A tyrosine on a surface loop, with a tryptophan on a strand in the same patch, marks the site considered here on YukD, a ubiquitin-like protein from Bacillales. The binder is an antibody Fv, numbered sequentially along each chain. The structures and effects described here are plausible predictions from a structural model, and none has been measured.

Target: MYIEVTVDLSHYDAEEFDLRLSDFHSIKKMIDIAWQARSISERQREGHWVRVVNKQTAFPGYLTLAECGITTGDRLEIL

Starting design: VH: QVQLLESGAVLARPGTSVKISCKASGFSIRNNIVHWVKQRPGQGLEWIGGNLPPNRLEMYDPKFQGRVTITADTSTSTVFMELSSLRSEDTAVYYCAREEPDHLEYWGQGTLVTVSS VL: DIQMTQSPSSLSASVGDRVTITCKASQDIDDVLSWYQQKPEKAPKSLIYYANTLQDGVPSRFSGSGSGTDYTLTISSLQPEDFATYYCLQMDSRLHTFGGGTKVEIK

Predicted starting complex, target first:
């Protein structure tokens, strides 16, 4: 299923953006897309984890967006 | 303080089941993945599986799939691991551990399960 | 699944020695590797995560290095309390894999 999320890159001083992608993708793949989209060269500080801000839960990069219950309208803070 | 307290040692016969518990304090099991790790006497560590109850996320090593069930009771802040059709090679210490970014920082004290005829 | 080959399986060393333990993954694990210390009849203790980040309260003589498939734990000057078994763990894949362990014994 295609979903649309807000990618929060504030920990890396980069502009947030809305991203539409399949929820079959892993969190790690979503992070790779964000790094490319904002030309971030810095290594991730907290591994490949994201926090779903509106759900107060953090998830590891090996899970898919679907497995985390991530859906359209969610805000993803890259750690 | 974050703590994981496991249930006491178990002596079981082959072919039966065991269910061990891991009571969490200082954090919510609704927001944190708890894993289970096996260690046979004198042997190394082996990952069994993990769960996150609100997401119905259940992960199992294929070697244990079909014999292990990881469940949780969020009202008592307790995670359970049930292992069925016990065999002698299931004699081991079983640890629960909470996942942090890319590591397992908080561990239970371990539960010895002894399977003997 | 990802295989983790840890070496050596055991070593003998003296207090003050530099000790090096390696883990090799069967595929790139993108720095998602952690190191644990375990003493007899105790739960493992986290030392290092994300390849090279030292856990709070762990002495600075412990360090991690490596990337891709090859990772190393170094103890710069072995102390009496460091005699233990050490494990690596990859959590890059859904199916997590420990290395086989390295027993560090007093010489």
């Amino acid at each position: 299923m295609y979903i649309e999320v807000t990618v929060d890159l504030s920990h890396y001083d980069a502009e947030e953006f809305d991203l539409r992608l399949s929820d079959f993708h892993s969190i790690k793949k979503m992070i790779d897309i964000a790094w490319q989209a904002r030309s971030i060269s810095e290594r991730q500080r907290e591994g490949h984890w994201v926090r779903v801000v509106n759900k107060q839960t953090a998830f590891p990069g090996y899970l898919t967006l679907a497995e985390c219950g991530i859906t359209t309208g969610d805000r993803l803070e890259i750690l | 303080q974050v703590q994981l307290l496991e249930s006491g040692a178990v002596l079981a016969r082959p072919g039966t089941s065991v269910k061990i518990s891991c009571k969490a304090s200082g954090f919510s099991i609704r927001n944190n993945i708890v894993h289970w790790v096996k260690q046979r006497p004198g042997q190394g560590l082996e990952w069994i599986g993990g769960n996150l109850p609100p997401n119905r996320l259940e992960m199992y090593d294929p070697k244990f799939q079909g014999r292990v069930t990881i469940t949780a009771d969020t009202s008592t802040s307790t995670v359970f691991m049930e292992l069925s059709s016990l065999r002698s090679e299931d004699t081991a210490v079983y640890y629960c551990a909470r996942e942090e970014p890319d590591h397992l920082e908080y561990w239970g004290q371990g539960t010895l399960v002894t399977v003997s005829s | 699944d990802i295989q983790m080959t840890q070496s050596p399986s055991s070593l003998s060393a003296s207090v003050g020695d530099r000790v090096t333990i390696t883990c090799k993954a069967s595929q790139d694990i993108d720095d998602v590797l952690s190191w644990y210390q375990q003493k007899p009849e105790k739960a493992p203790k986290s030392l290092i995560y994300y390849a090279n980040t030292l856990q709070d309260g762990v002495p600075s003589r412990f360090s991690g290095s490596g990337s891709g498939t090859d990772y190393t734990l170094t103890i710069s000057s072995l102390q009496p309390e460091d005699f233990a078994t050490y494990y690596c763990l990859q959590m890059d894949s859904r199916l997590h894999t420990f290395g086989g362990g390295t027993k560090v014994e007093i010489k």

At the outset, the heavy chain covers target W49, F59, P60 and Y62, while the light chain meets K28, E67, Y62 and the loop from R43 to H48. Each step is compared with the parent, the best design so far.

Consider heavy P101L with light Y50H, a pair predicted to worsen binding greatly. In the parent, heavy P101 rests on target W49, and light Y50 lies along the R43 loop, hydrogen bonding to its backbone. The variant cannot be placed reliably, so we cannot tell which change does the damage.

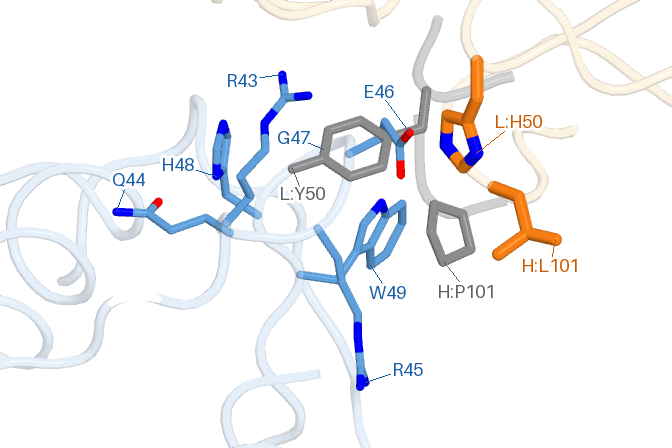
Light Y50H and heavy P101L beside target R43 to W49, with old side chains in gray, new ones in orange and target residues in blue. Throughout, dashed lines are the polar contacts of just the one model drawn; only those that persist from model to model count as bonds in the text.

Put simply, heavy H35Y with light Y50E is expected to make the binder stick far less tightly. Heavy H35 only grazes target Y62, and a tyrosine may crowd it. Glutamate at light 50 gives up the ring that covers the target loop. With no dependable pose, both explanations remain guesses.

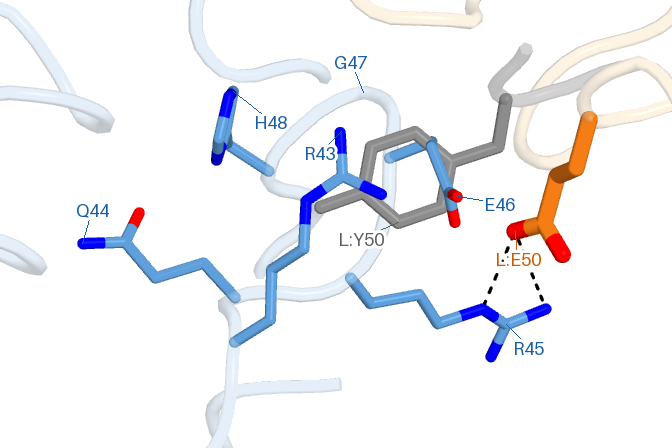
Light Y50E beside target R43 to H48.

If heavy D102E and E105A are made with light D31N and T53R, the binder is predicted to bind better. Heavy 102 trades a hydrogen bond to target W49 for one to the H48 backbone, and settles against G47. Light R53 reaches the target R45 backbone, where threonine had no lasting contact. Longer side chains plausibly suit this loop, outweighing light 31's lost salt bridge to target R43 and some lost light Y50 contacts. Heavy 105 stays off the target. All four changes enter the parent.

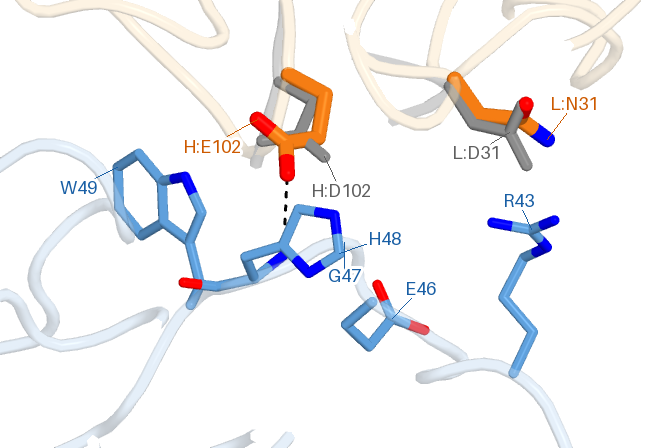
Heavy D102E and light D31N near target R43, G47, H48 and W49.

Our model estimates that heavy M59D and E99I with light Y50N and R94N sharply diminish binding. In the parent, heavy M59 and E99 both lean on target Y62, with E99 also hydrogen bonding to it. Light Y50 covers the R43 loop, and light R94 pairs with target E67. Altering so many contacts leaves no trustworthy pose and no single culprit.

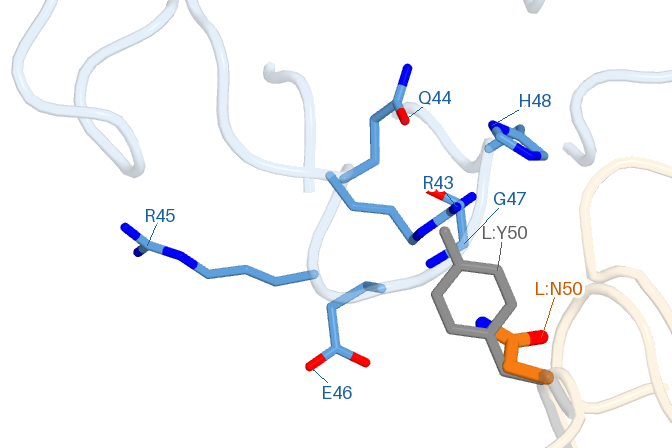
Light Y50N, laid onto the parent's pose, beside target R43 to H48.

Consider heavy E99K with heavy E102N, which the model expects to weaken binding severely. The parent's glutamates accept hydrogen bonds from target Y62 and the H48 backbone. Lysine reverses the charge and cannot accept such a bond, while asparagine has less reach. Either could matter, but the variant's pose is too uncertain to say.

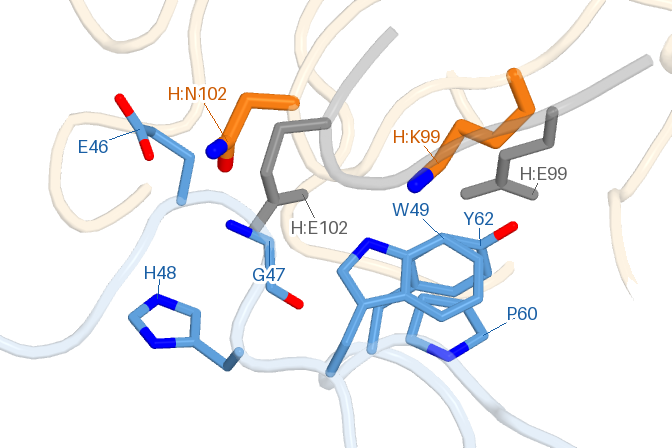
Heavy E99K and E102N near target H48, W49, P60 and Y62.

Put simply, heavy E100V with P101L loosens the predicted grip. Heavy 100 loses a faint touch on target W49, while leucine at 101 still lies against that ring. Heavy E99 slips off W49, and heavy E102 leaves target G47 while gaining a bond to the G61 backbone. Proline may be shaping CDR-H3 in a way leucine cannot.

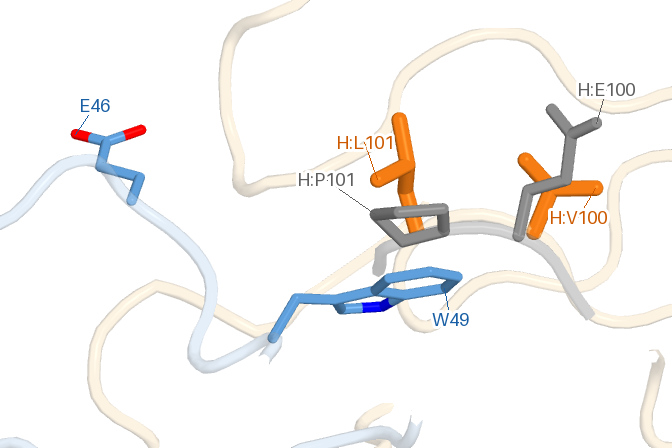
Heavy P101L and E100V near target E46 and W49.

If light D30E and Y50N are made, the binder is expected to bind far worse. Light E30 keeps the salt bridge to target K28 and a hydrogen bond to H48, but loses the bridge to R43. Light N50 merely brushes target R45, whereas tyrosine covered R43 and G47 and bonded to the Q44 backbone. Losing that broad ring is a likely cause, consistent with the earlier replacements.

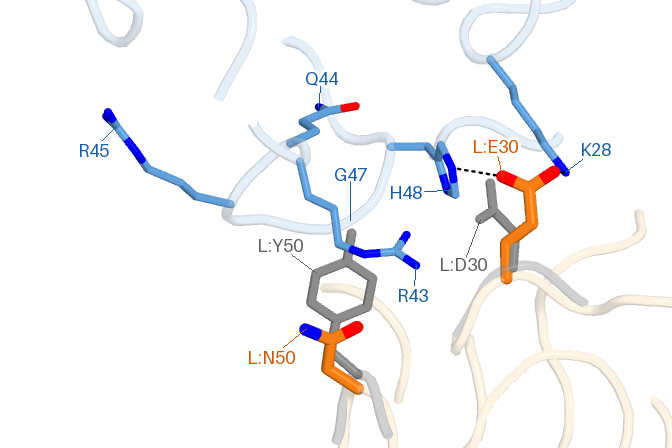
Light D30E and Y50N near target K28 and R43, Q44, R45, G47 and H48.

Our model estimates that heavy R30Y, N55R, E100V and P101L together diminish binding. Heavy 30 has no lasting contact either way. At heavy 55, arginine gives up target F59 and the C68 backbone bond, bonding instead to the E67 backbone and lying against C68 and G69. Heavy V100 is again off the target and L101 on W49. That pair already fared worse alone, and the additions do not rescue it.

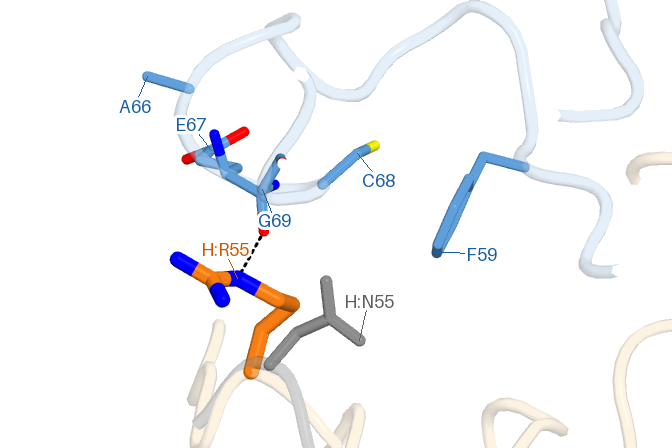
Heavy N55R near target F59, E67, C68 and G69.

Consider heavy P54I with light L95P, which is predicted to improve binding. Heavy I54 only skims target T57, and light 95 has no steady contact before or after. Its neighbor, light R94, gains a hydrogen bond to the target Y62 backbone, so proline may help position CDR-L3. Both changes are carried forward.

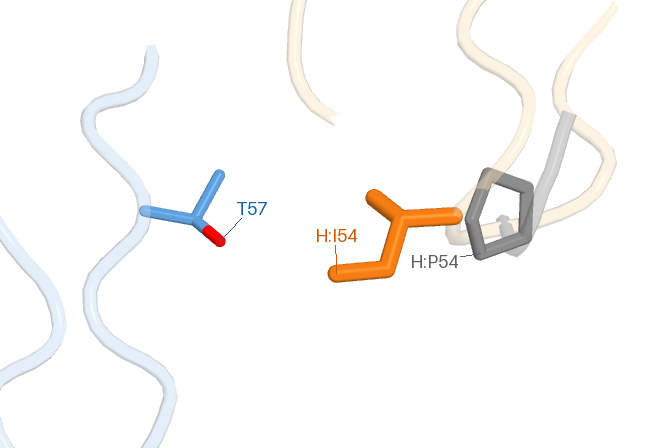
Heavy P54I beside target T57.

Put simply, heavy E100I with light N52S should, by the model, make the binder stick more tightly. Neither position holds the target before or after, so any effect is probably indirect. Heavy N31 gains a bond to the target Q56 backbone, heavy P101 reaches A58, and light R53 forms a salt bridge with E46. Meanwhile, light D30 and Y50 let go of target R43, and heavy N55 leaves F59. This variant becomes the parent.

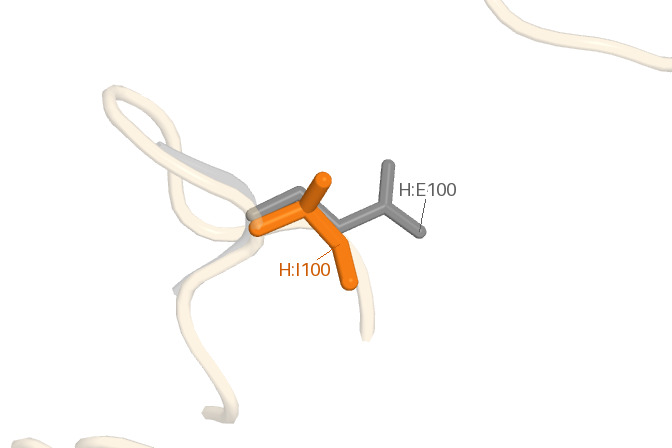
Heavy E100I, with no target residue close enough to be drawn.

If heavy E99F and light D92Y are made, predicted binding is much worse. Phenylalanine cannot reproduce heavy E99's hydrogen bond to target Y62, and tyrosine lacks the charge that pairs light D92 with target K28. These losses are a reasonable explanation, though no convincing pose emerges to confirm it.

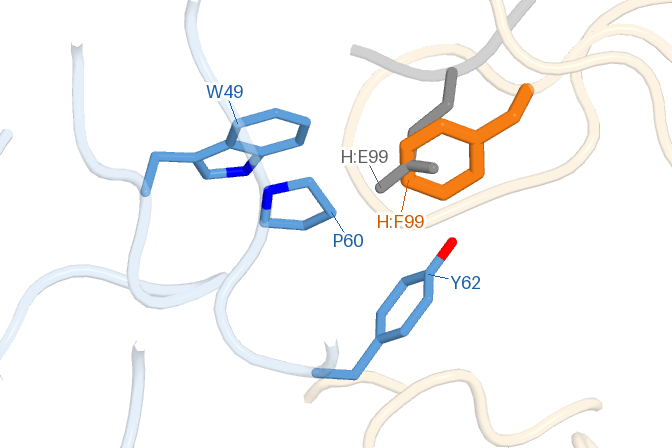
Heavy E99F near target W49, P60 and Y62.

Our model estimates that heavy N55F with E102N diminishes binding. Heavy F55 spreads over target K55, F59, C68 and G69, but forfeits asparagine's bonds to the E67 and C68 backbone. Heavy N102 bonds to the target E46 backbone instead of H48 and G61, and heavy M59 leaves target Y62. The added packing apparently fails to repay these losses.

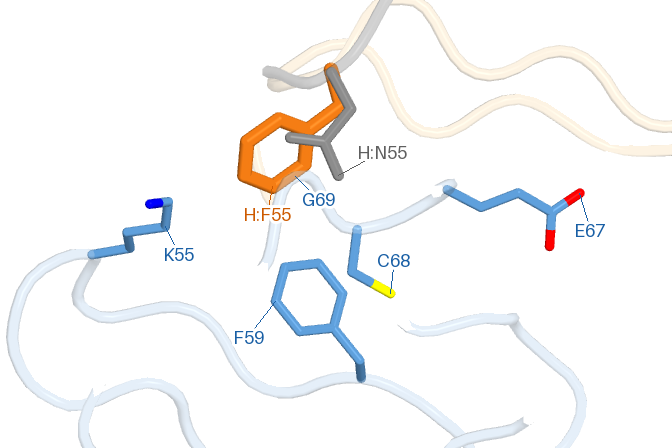
Heavy N55F near target K55, F59, E67, C68 and G69.

Consider heavy N31H with I33V, which leaves computed binding about the same. Histidine rests on target Q56 in place of asparagine's backbone bond and its contact with T57. Valine falls short of target P60 and just grazes Y62, while heavy I54 picks up target K55. This edge seems tolerant, but the parent stays.

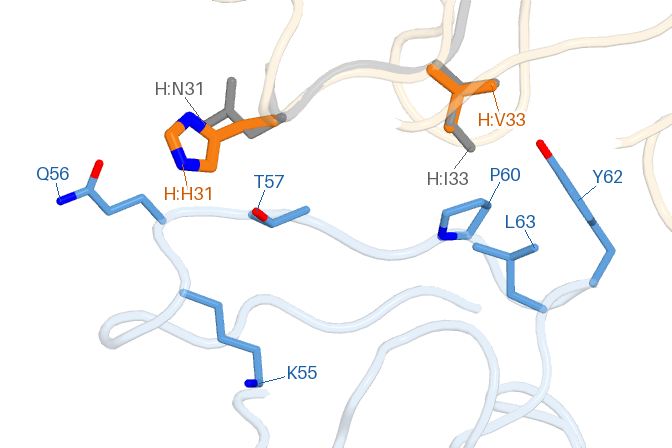
Heavy N31H and I33V near target Q56, T57, P60 and Y62.

Put simply, heavy I100V, P101L and E102I with light Q55E make the modelled binder stick far less tightly. Heavy L101 hardly reaches target W49, where proline lay against W49, A58 and P60. Heavy I102 nestles among target G47, W49, P60 and Y62, but its side chain cannot bond to the H48 and G61 backbone. Heavy 100 and light 55 stay off the target. Again, hydrophobic contact seems a poor substitute for hydrogen bonds.

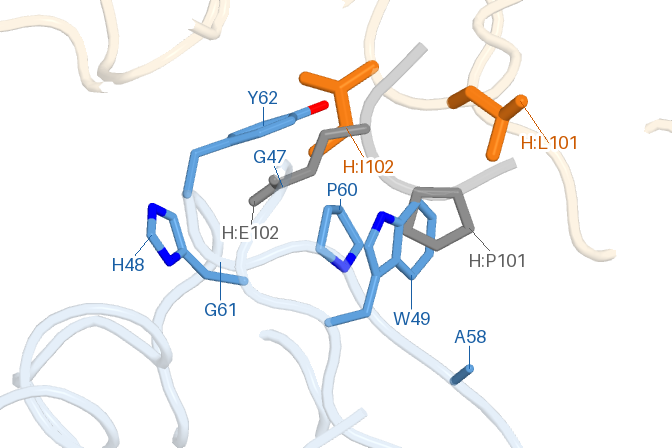
Heavy E102I and P101L near target H48, W49, A58, P60 and G61.

If heavy E102Y and light R53P are made, the binder is predicted to bind worse. Heavy Y102 bonds to the target E46 and H48 backbone and touches W49, but gives up G61 and P60. Light P53 loses both arginine's bond to the target R45 backbone and its salt bridge with E46. Either position could account for the decline. Neither change is kept.

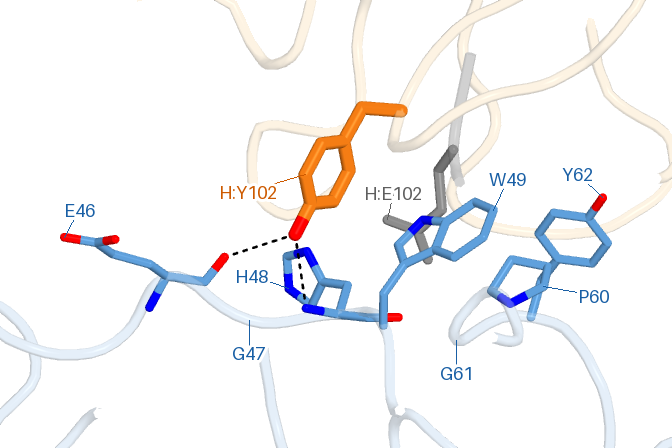
Heavy E102Y near target E46, H48, W49, P60 and G61.

Our model estimates that heavy E99D with P101A greatly diminishes binding. Aspartate still hydrogen bonds to target Y62 but no longer presses against it or P60. Alanine keeps target W49 and loses A58 and P60. Heavy N31 and M59 also lose contacts, despite small gains nearby. Keeping the charge and hydrogen bond seems insufficient when both side chains shrink.

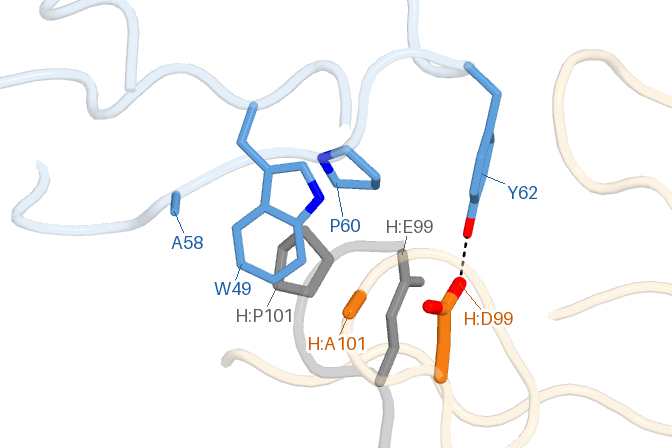
Heavy P101A and E99D near target W49, A58, P60 and Y62.

The best design overall carries heavy P54I, E100I, D102E and E105A with light D31N, N52S, T53R and L95P. It is predicted to bind far better than the start, and its interface is modelled with confidence.

Final design: VH: QVQLLESGAVLARPGTSVKISCKASGFSIRNNIVHWVKQRPGQGLEWIGGNLPINRLEMYDPKFQGRVTITADTSTSTVFMELSSLRSEDTAVYYCAREIPEHLAYWGQGTLVTVSS VL: DIQMTQSPSSLSASVGDRVTITCKASQDIDNVLSWYQQKPEKAPKSLIYYASRLQDGVPSRFSGSGSGTDYTLTISSLQPEDFATYYCLQMDSRPHTFGGGTKVEIK

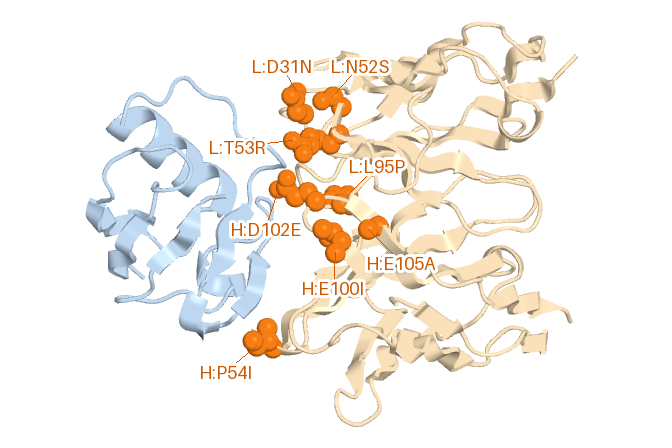
The whole final complex, with the target in pale blue, the binder in pale orange and side chains that differ from the start as orange spheres.

The predictions favor a binder that surrounds target Y62, with glutamate at heavy 99 supplying both packing and a hydrogen bond, helped by heavy M59 and light M91, R94 and H96. They favor proline at heavy 101 against target W49, A58 and P60, and glutamate at heavy 102 reaching the H48 and G61 backbone. Along target Q44 to H48, they favor tyrosine at light 50 and arginine at light 53. Complementary charges complete the site, with light D30 and D92 facing target K28 and light R94 facing E67. Heavy L52 and L57 cover target F59 and L63, beside the backbone bonds of heavy N55.

The predictions discourage replacing light Y50 or heavy E99 and P101, and trading hydrogen bonds at heavy 55 or 102 for hydrophobic bulk. They leave more room at heavy 31 and 33 and at loop positions beside the contacts. Because every step combines changes, these preferences are inferences from recurring patterns.